# Designing a nanobody against a DUF86 protein

The target is a DUF86 domain-containing protein from Anaerolineae.

Target sequence: MNERDKTRLADMLDAARTAVAFTVGRTRESLDSDLMFTFAAVRAIEIVGEAAAQVSQPAREQLNHIPWHNIIGMRNRIVHEYMNVDNDIVWEVLTRNLPFLIRQLEKFNSETDDIEPS

Starting nanobody, numbered sequentially along the chain: QVQLVESGGGLVQPGGSLRLSCAASGFTIRDYAMGWFRQDPGKEREFVAALIAEITVAAYADSVKGRFTISRDNAKNTLYLQMNNPKPEDTAVYYCARADTEENLMAASAFNYWGQGTQVTVSS

The two are predicted to dock like this:
Amino acid sequence: MNERDKTRLADMLDAARTAVAFTVGRTRESLDSDLMFTFAAVRAIEIVGEAAAQVSQPAREQLNHIPWHNIIGMRNRIVHEYMNVDNDIVWEVLTRNLPFLIRQLEKFNSETDDIEPS
Amino acid sequence: QVQLVESGGGLVQPGGSLRLSCAASGFTIRDYAMGWFRQDPGKEREFVAALIAEITVAAYADSVKGRFTISRDNAKNTLYLQMNNPKPEDTAVYYCARADTEENLMAASAFNYWGQGTQVTVSS
């Protein structure tokens, strides 16, 4: 695992944590009524995908429990024509896919370096 | 039987620090969303911080962001609240709580189990 890959993994983790934290105190219906929440969530999801796309193939193979294709493509699944957002998919990403990603990245970090868990 | 026992409260000077602990028994703390709330006499319980089940994701009330940190130690089955740079308005009884679901975790009504509370007093 080279230093560029470690930086990309840290960016993914930070953005994913940020996105999931937005859901605290909110519900699925909040995406329909609070555009600031929806825009912030979509942007954080984009950042995760952008960072994931820059992770090298060897690092992806080392972290083979992460569904790299799905993570990189998340934005395309949630944005339709004319910038319409599928809030059911956004909520699924925030409450299922990103928590899973965070678990895998935190498990990897605890097994491989000196970074203290928060 | 689920129990939550807070400790570590007391008198602290403004600008100092204090760490609250919440020992959990009867369940595995990692498996549940956990929170800290606080209450002044005659007022409703106020959200302070929450930690999502299984992962290291936390949210904070705006009034404590950057000063307080919620964390857990799964080996000790214990939740913590690190209170840095406390202010007189942080004076309250602090409660540890467990939620069965992760819906609406800033509301006290989302939490099903509560500790007895520990008093924190920040001198003026």
């Amino acid at each position: 695992m080279n230093e560029r890959d470690k930086t990309r993994l840290a960016d993914m983790l930070d953005a994913a944590r940020t996105a999931v934290a937005f859901t605290v105190g909110r519900t699925r219906e909040s995406l329909d009524s609070d555009l600031m929440f929806t825009f912030a969530a979509v942007r954080a999801i984009e950042i995760v995908g952008e960072a994931a796309a820059q992770v090298s193939q060897p690092a992806r193979e080392q972290l083979n429990h992460i569904p790299w294709h799905n993570i990189i493509g998340m934005r395309n699944r949630i944005v339709h024509e004319y910038m319409n957002v599928d809030n059911d998919i956004v909520w699924e990403v925030l409450t299922r896919n990103l928590p899973f990603l965070i678990r895998q990245l935190e498990k990897f970090n605890s097994e491989t370096d000196d970074i203290e868990p928060s | 039987q689920v129990q939550l026992v807070e400790s570590g409260g007391g008198l602290v000077q403004p600008g100092g620090s204090l760490r609250l602990s919440c020992a959990a028994s009867g369940f595995t703390i990692r498996d549940y969303a956990m929170g800290w709330f606080r209450q002044d006499p005659g007022k409703e319980r106020e959200f302070v911080a929450a930690l999502i089940a299984e992962i290291t994701v936390a949210a904070y009330a705006d009034s404590v962001k950057g000063r307080f940190t919620i964390s857990r130690d799964n080996a000790k089955n214990t939740l913590y609240l690190q209170m840095n740079n406390p202010k007189p308005e942080d004076t309250a009884v602090y409660y540890c709580a467990r939620a069965d679901t992760e819906e609406n975790l800033m509301a006290a009504s989302a939490f099903n189990y509560w500790g007895q509370g520990t008093q924190v007093t920040v001198s003026s």

All structures and effects described here come from a prediction model, and real binding may differ.

1. Q: What happens if we change the binder's Ile52 to Leu and Ala58 to Phe, both in CDR2? A: Predicted affinity falls sharply. In the starting design, Ile52 rests against the target's Val24 and Ala58 grazes its Ala21. The candidate cannot be placed reliably on the target. A phenyl ring may be too large where a methyl group sat, but either change could be responsible.

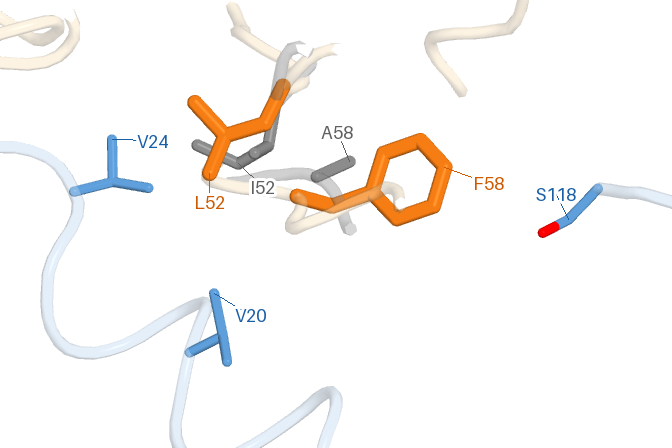
Ile52 to Leu and Ala58 to Phe, overlaid on the earlier pose, with old side chains gray, new ones orange and the target's Val20, Val24 and Ser118 blue. Throughout, dashed lines are the polar contacts of just the one model drawn; some don't hold up in repeat predictions, and the text doesn't count them.

2. Q: What does Ala108 to Pro do in CDR3? A: Predicted affinity stays about level. Proline restricts the backbone, but neither residue makes a lasting contact with the target. Elsewhere, the binder's Ile52 loses touch with the target's Val24. The starting design remains the current lead.

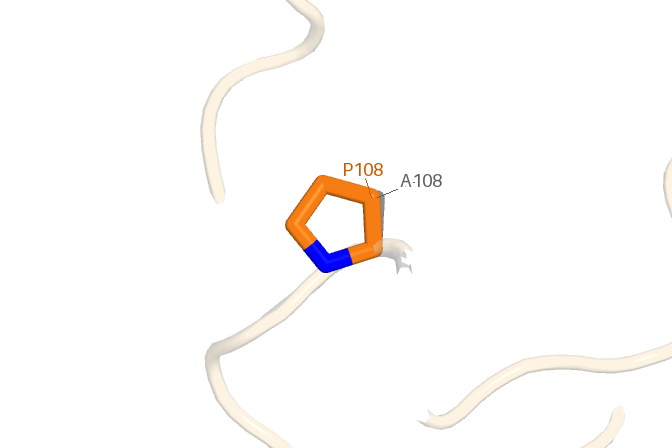
Ala108 to Pro, with no target residue close enough to draw.

3. Q: Suppose we combine Thr56 to Leu in CDR2 with Glu103 to Ala and Met106 to Phe in CDR3? A: This is expected to be a much weaker binder, and it finds no dependable placement. In the current lead, Thr56 makes backbone hydrogen bonds to the target's Arg17 and Glu106, plus a side-chain bond to Glu106 that leucine cannot supply. The binder's Met106 lies against target Val24 and Gly25, while its Glu103 only brushes target Thr27. Losing the hydroxyl is one plausible cause among several.

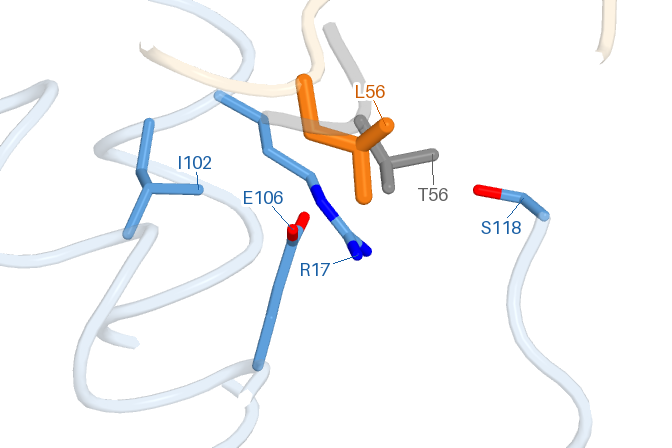
Thr56 to Leu, overlaid on the earlier pose, near target Arg17, Ile102, Glu106 and Ser118.

4. Q: How does Leu105 to Ile fare in CDR3? A: It is predicted to bind worse. Leucine skims the target's Val24 and Gly25, whereas isoleucine presses against Val24. The closer contact does not explain the loss, though branching next to the backbone may suit this loop poorly.

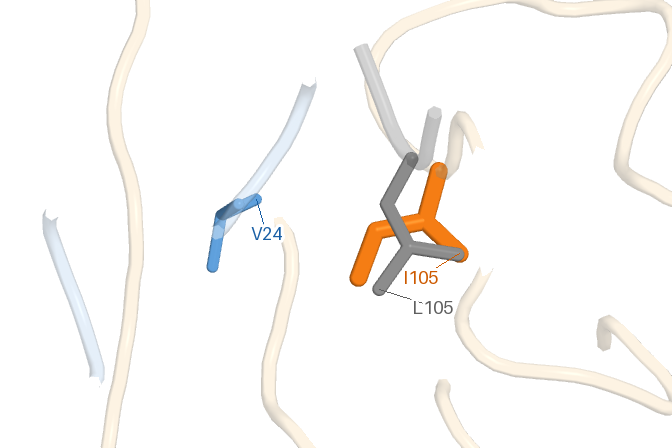
Leu105 to Ile beside target Val24.

5. Q: What about Arg30 to Asn in CDR1? A: Predicted affinity hardly moves. Neither side chain holds on to the target. In CDR3, Asn104 and Leu105 gain backbone hydrogen bonds to target Arg26 and Val24 respectively, and Leu105 settles against Val24. These extra contacts bring no clear benefit, and we keep the current lead.

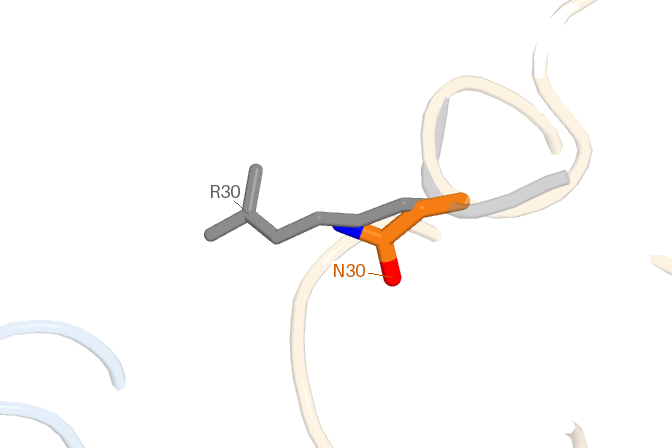
Arg30 to Asn, with no target residue in drawing range.

6. Q: What follows from Ile52 to Phe, Glu54 to Asp and Ala108 to Pro together? A: Predicted affinity rises, and all three changes enter the current lead. Ile52 touched only the target's Val24, but the broader Phe52 covers Val20 too. Asp54, in CDR2, is shorter than glutamate yet keeps both the packing and the salt bridge with target Arg103. Pro108 still stays clear of the target. Better coverage of the nonpolar valines is an attractive explanation, though this candidate cannot apportion the credit.

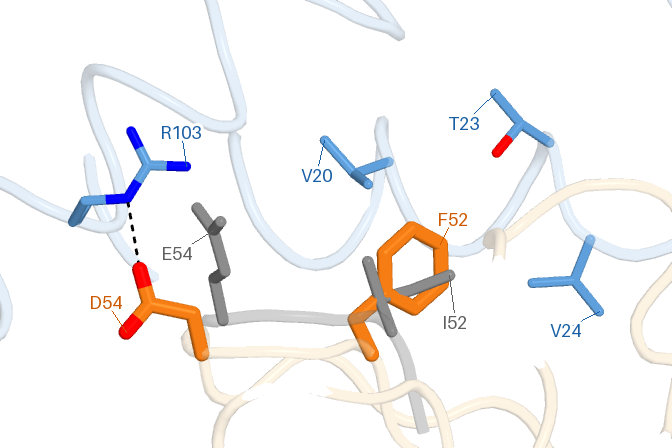
Ile52 to Phe and Glu54 to Asp with target Val20, Thr23, Val24 and Arg103.

7. Q: And if we change Val57 to Ala in CDR2, along with Met106 to Phe? A: Predicted affinity is far lower, and the binder's position becomes uncertain. Val57 nestles among the target's Arg17, Val20 and Ala21, a space alanine would fill less well. The flexible Met106 may also fit target Val24 and Gly25 better than a rigid ring. We cannot separate the two effects.

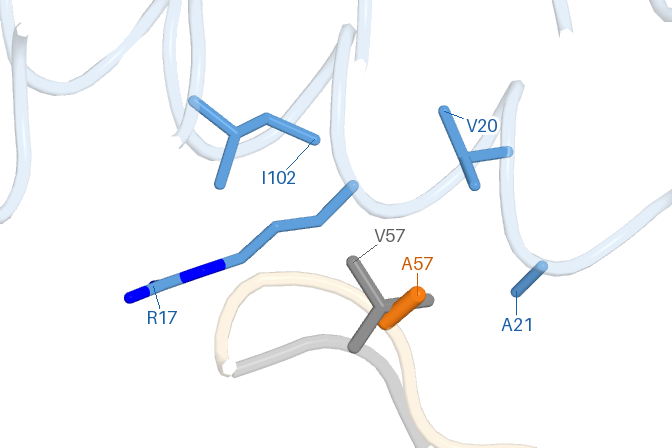
Val57 to Ala, overlaid on the earlier pose, among target Arg17, Val20, Ala21 and Ile102.

8. Q: How do Phe52 to Trp and, in CDR3, Glu102 to Asn compare with the current lead? A: The candidate is expected to be a stronger binder, and both changes carry forward. Tryptophan covers the same target residues as phenylalanine, Val20 and Val24. Binder position 102 loses a negative charge but has no persistent target contact before or after. The contacts leave this gain unexplained.

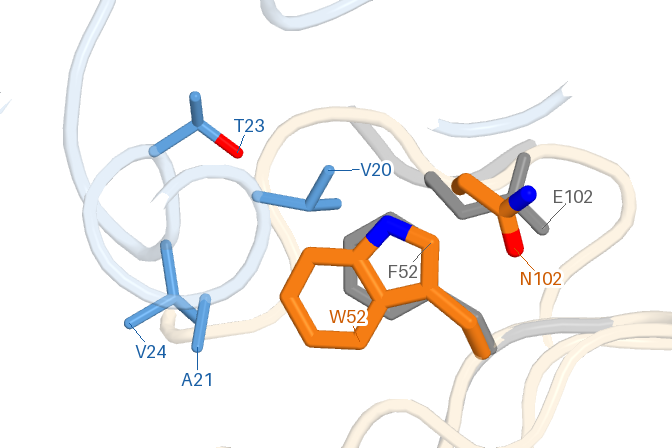
Phe52 to Trp and Glu102 to Asn, with target Val20, Ala21, Thr23 and Val24.

9. Q: What comes of Trp52 to Ile, Asp54 to Gly and Val57 to Ser? A: Predicted affinity drops steeply, and no trustworthy complex emerges. The binder gives up the ring over target Val20 and Val24, the charge paired with target Arg103, and the nonpolar side chain against target Arg17, Val20 and Ala21. Each loss could contribute.

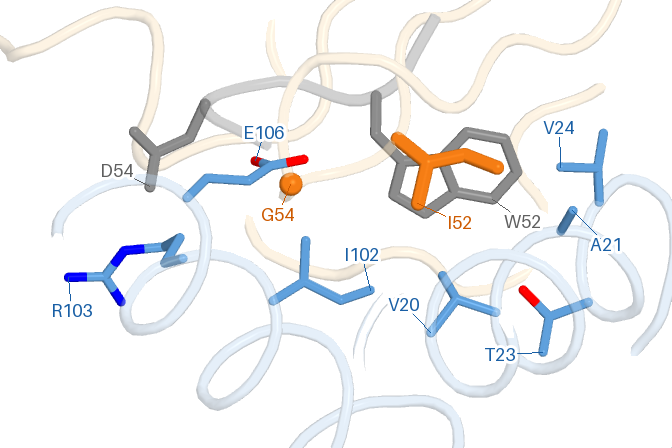
Trp52 to Ile and Asp54 to Gly, with target Val20, Thr23, Val24, Arg103 and their neighbours.

10. Q: Suppose we try Val57 to Gln with Leu105 to Arg? A: This candidate is predicted to bind much worse and has no settled placement. Glutamine puts a longer, polar side chain where valine met the target's Arg17, Val20 and Ala21. Arginine brings a charge where leucine lightly touched target Val24. Both seem ill suited to largely nonpolar surroundings, but neither is tested alone.

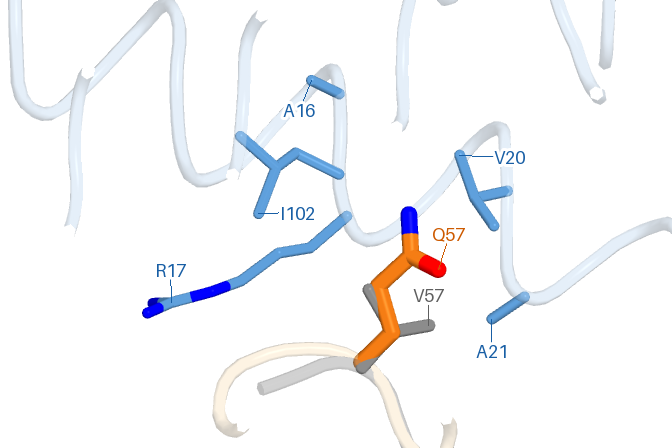
Val57 to Gln, overlaid on the earlier pose, near target Ala16, Arg17, Val20, Ala21 and Ile102.

11. Q: What is the effect of Ile55 to Leu in CDR2? A: Predicted affinity is much lower. Ile55 fits against the target's Pro99, Ile102 and Arg103, and with leucine the binder no longer docks convincingly. The two side chains are alike in size and hydrophobicity, so this single change suggests that the position of the branch matters.

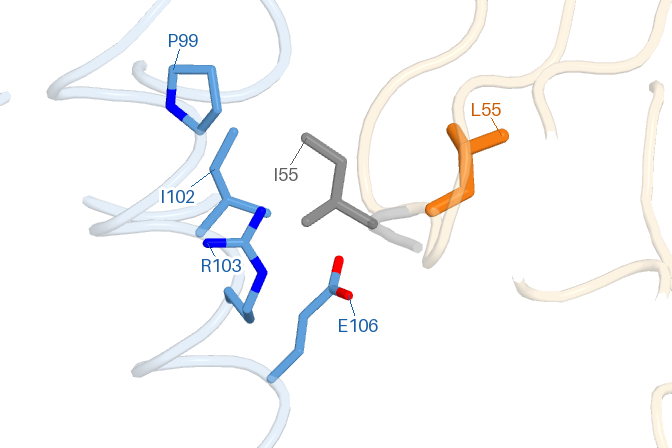
Ile55 to Leu, overlaid on the earlier pose, beside target Pro99, Ile102, Arg103 and Glu106.

12. Q: What about Ile55 to Phe, paired with Ala59 to Asp, also in CDR2? A: We get a far weaker predicted binder, whose position is unresolved. A ring may fit poorly where isoleucine met the target's Pro99, Ile102 and Arg103, consistent with the shape sensitivity we just saw. Aspartate also puts a charge where Ala59 touched target Val24, so the blame may be shared.

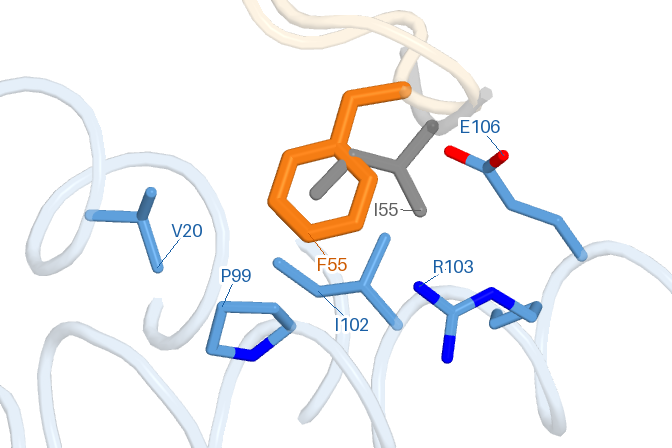
Ile55 to Phe, overlaid on the earlier pose, near target Val20, Pro99, Ile102, Arg103 and Glu106.

13. Q: What happens with Trp52 to Phe alone? A: Predicted affinity is higher, making this the current lead. Both rings lie on the target's Val20 and Val24, so the smaller may simply fit more comfortably. This design differs from candidate 6 only by the binder's Asn102. That suggests the gain in candidate 8 came indirectly from Asn102, rather than from tryptophan.

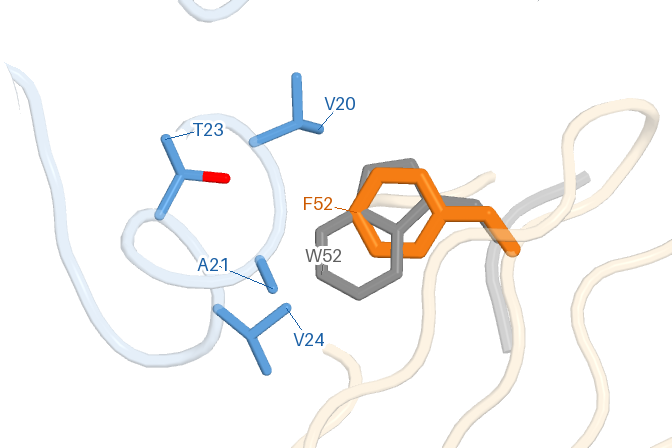
Trp52 to Phe with target Val20, Ala21, Thr23 and Val24.

14. Q: How does Arg30 to Asn behave in this background? A: Predicted affinity is essentially unchanged. Again, neither residue keeps a contact with the target, which probably explains the indifference. The current lead retains Arg30.

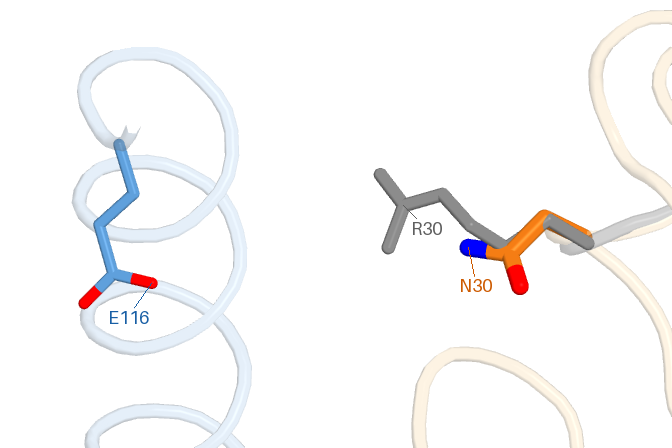
Arg30 to Asn near target Glu116.

15. Q: What if we change only Phe52 to Ile? A: Predicted affinity falls. Isoleucine keeps the contact with the target's Val24 but loses Val20. This isolates the value of Phe52, which stays, and supports the idea that spanning both valines helps.

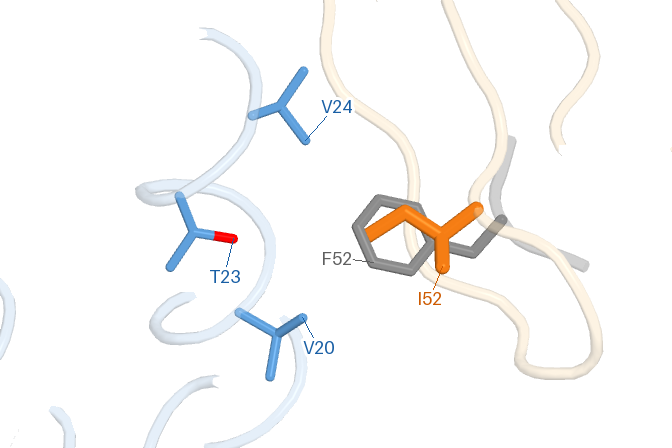
Phe52 to Ile with target Val20, Thr23 and Val24.

16. Q: How do Asp54 to Ala and Leu105 to Ile fare together? A: The candidate is predicted to bind far worse, with no reliable fit to the target. Alanine cannot form Asp54's salt bridge with target Arg103, a likely cost. The binder's Leu105 has no regular target contact in the current lead, but isoleucine there was unfavorable in candidate 4 and may contribute again.

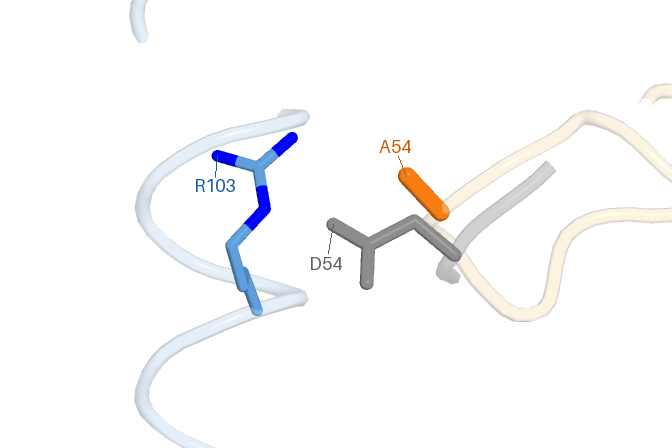
Asp54 to Ala, overlaid on the earlier pose, beside target Arg103.

The best design is candidate 13, which carries Ile52 to Phe, Glu54 to Asp, Glu102 to Asn and Ala108 to Pro. It is predicted to bind far better than the start, although its modelled interface is only moderately confident.

Final sequence: QVQLVESGGGLVQPGGSLRLSCAASGFTIRDYAMGWFRQDPGKEREFVAALFADITVAAYADSVKGRFTISRDNAKNTLYLQMNNPKPEDTAVYYCARADTNENLMAPSAFNYWGQGTQVTVSS

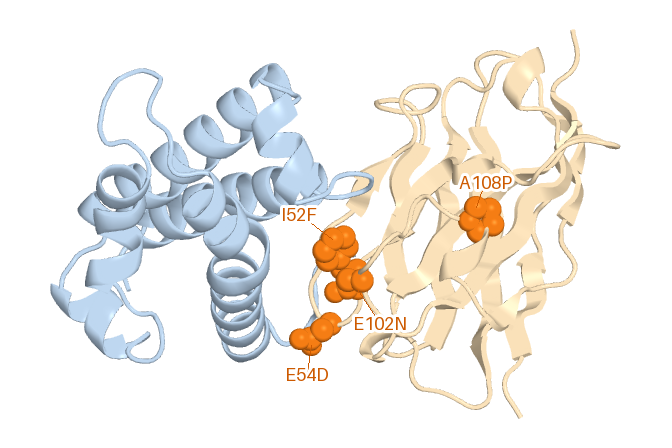
The final complex, with the target pale blue, the binder pale orange and the changed side chains as orange spheres.

So what does this target want? The predictions favor an interface carried mainly by CDR2. The clearest preferences are Phe52, spanning the target's Val20 and Val24, and Ile55, fitted against its Pro99, Ile102 and Arg103. With less certainty, since these positions change only in combination, they favor an acid at 54 for target Arg103, Thr56 for hydrogen bonds to target Arg17 and Glu106, a compact nonpolar Val57 against target Arg17, Val20 and Ala21, and small residues at 58 and 59.

Outside CDR2, the binder's Met106 covers target Val24 and Gly25, its framework Asn74 hydrogen-bonds to target Glu116, and its Asn102 appears to help indirectly. The predictions argue against leucine at binder position 55, isoleucine at 105, and anything but phenylalanine among the residues tried at 52. They also suggest avoiding the loss of the acid at 54 and the placing of polar or charged side chains against the target's valines.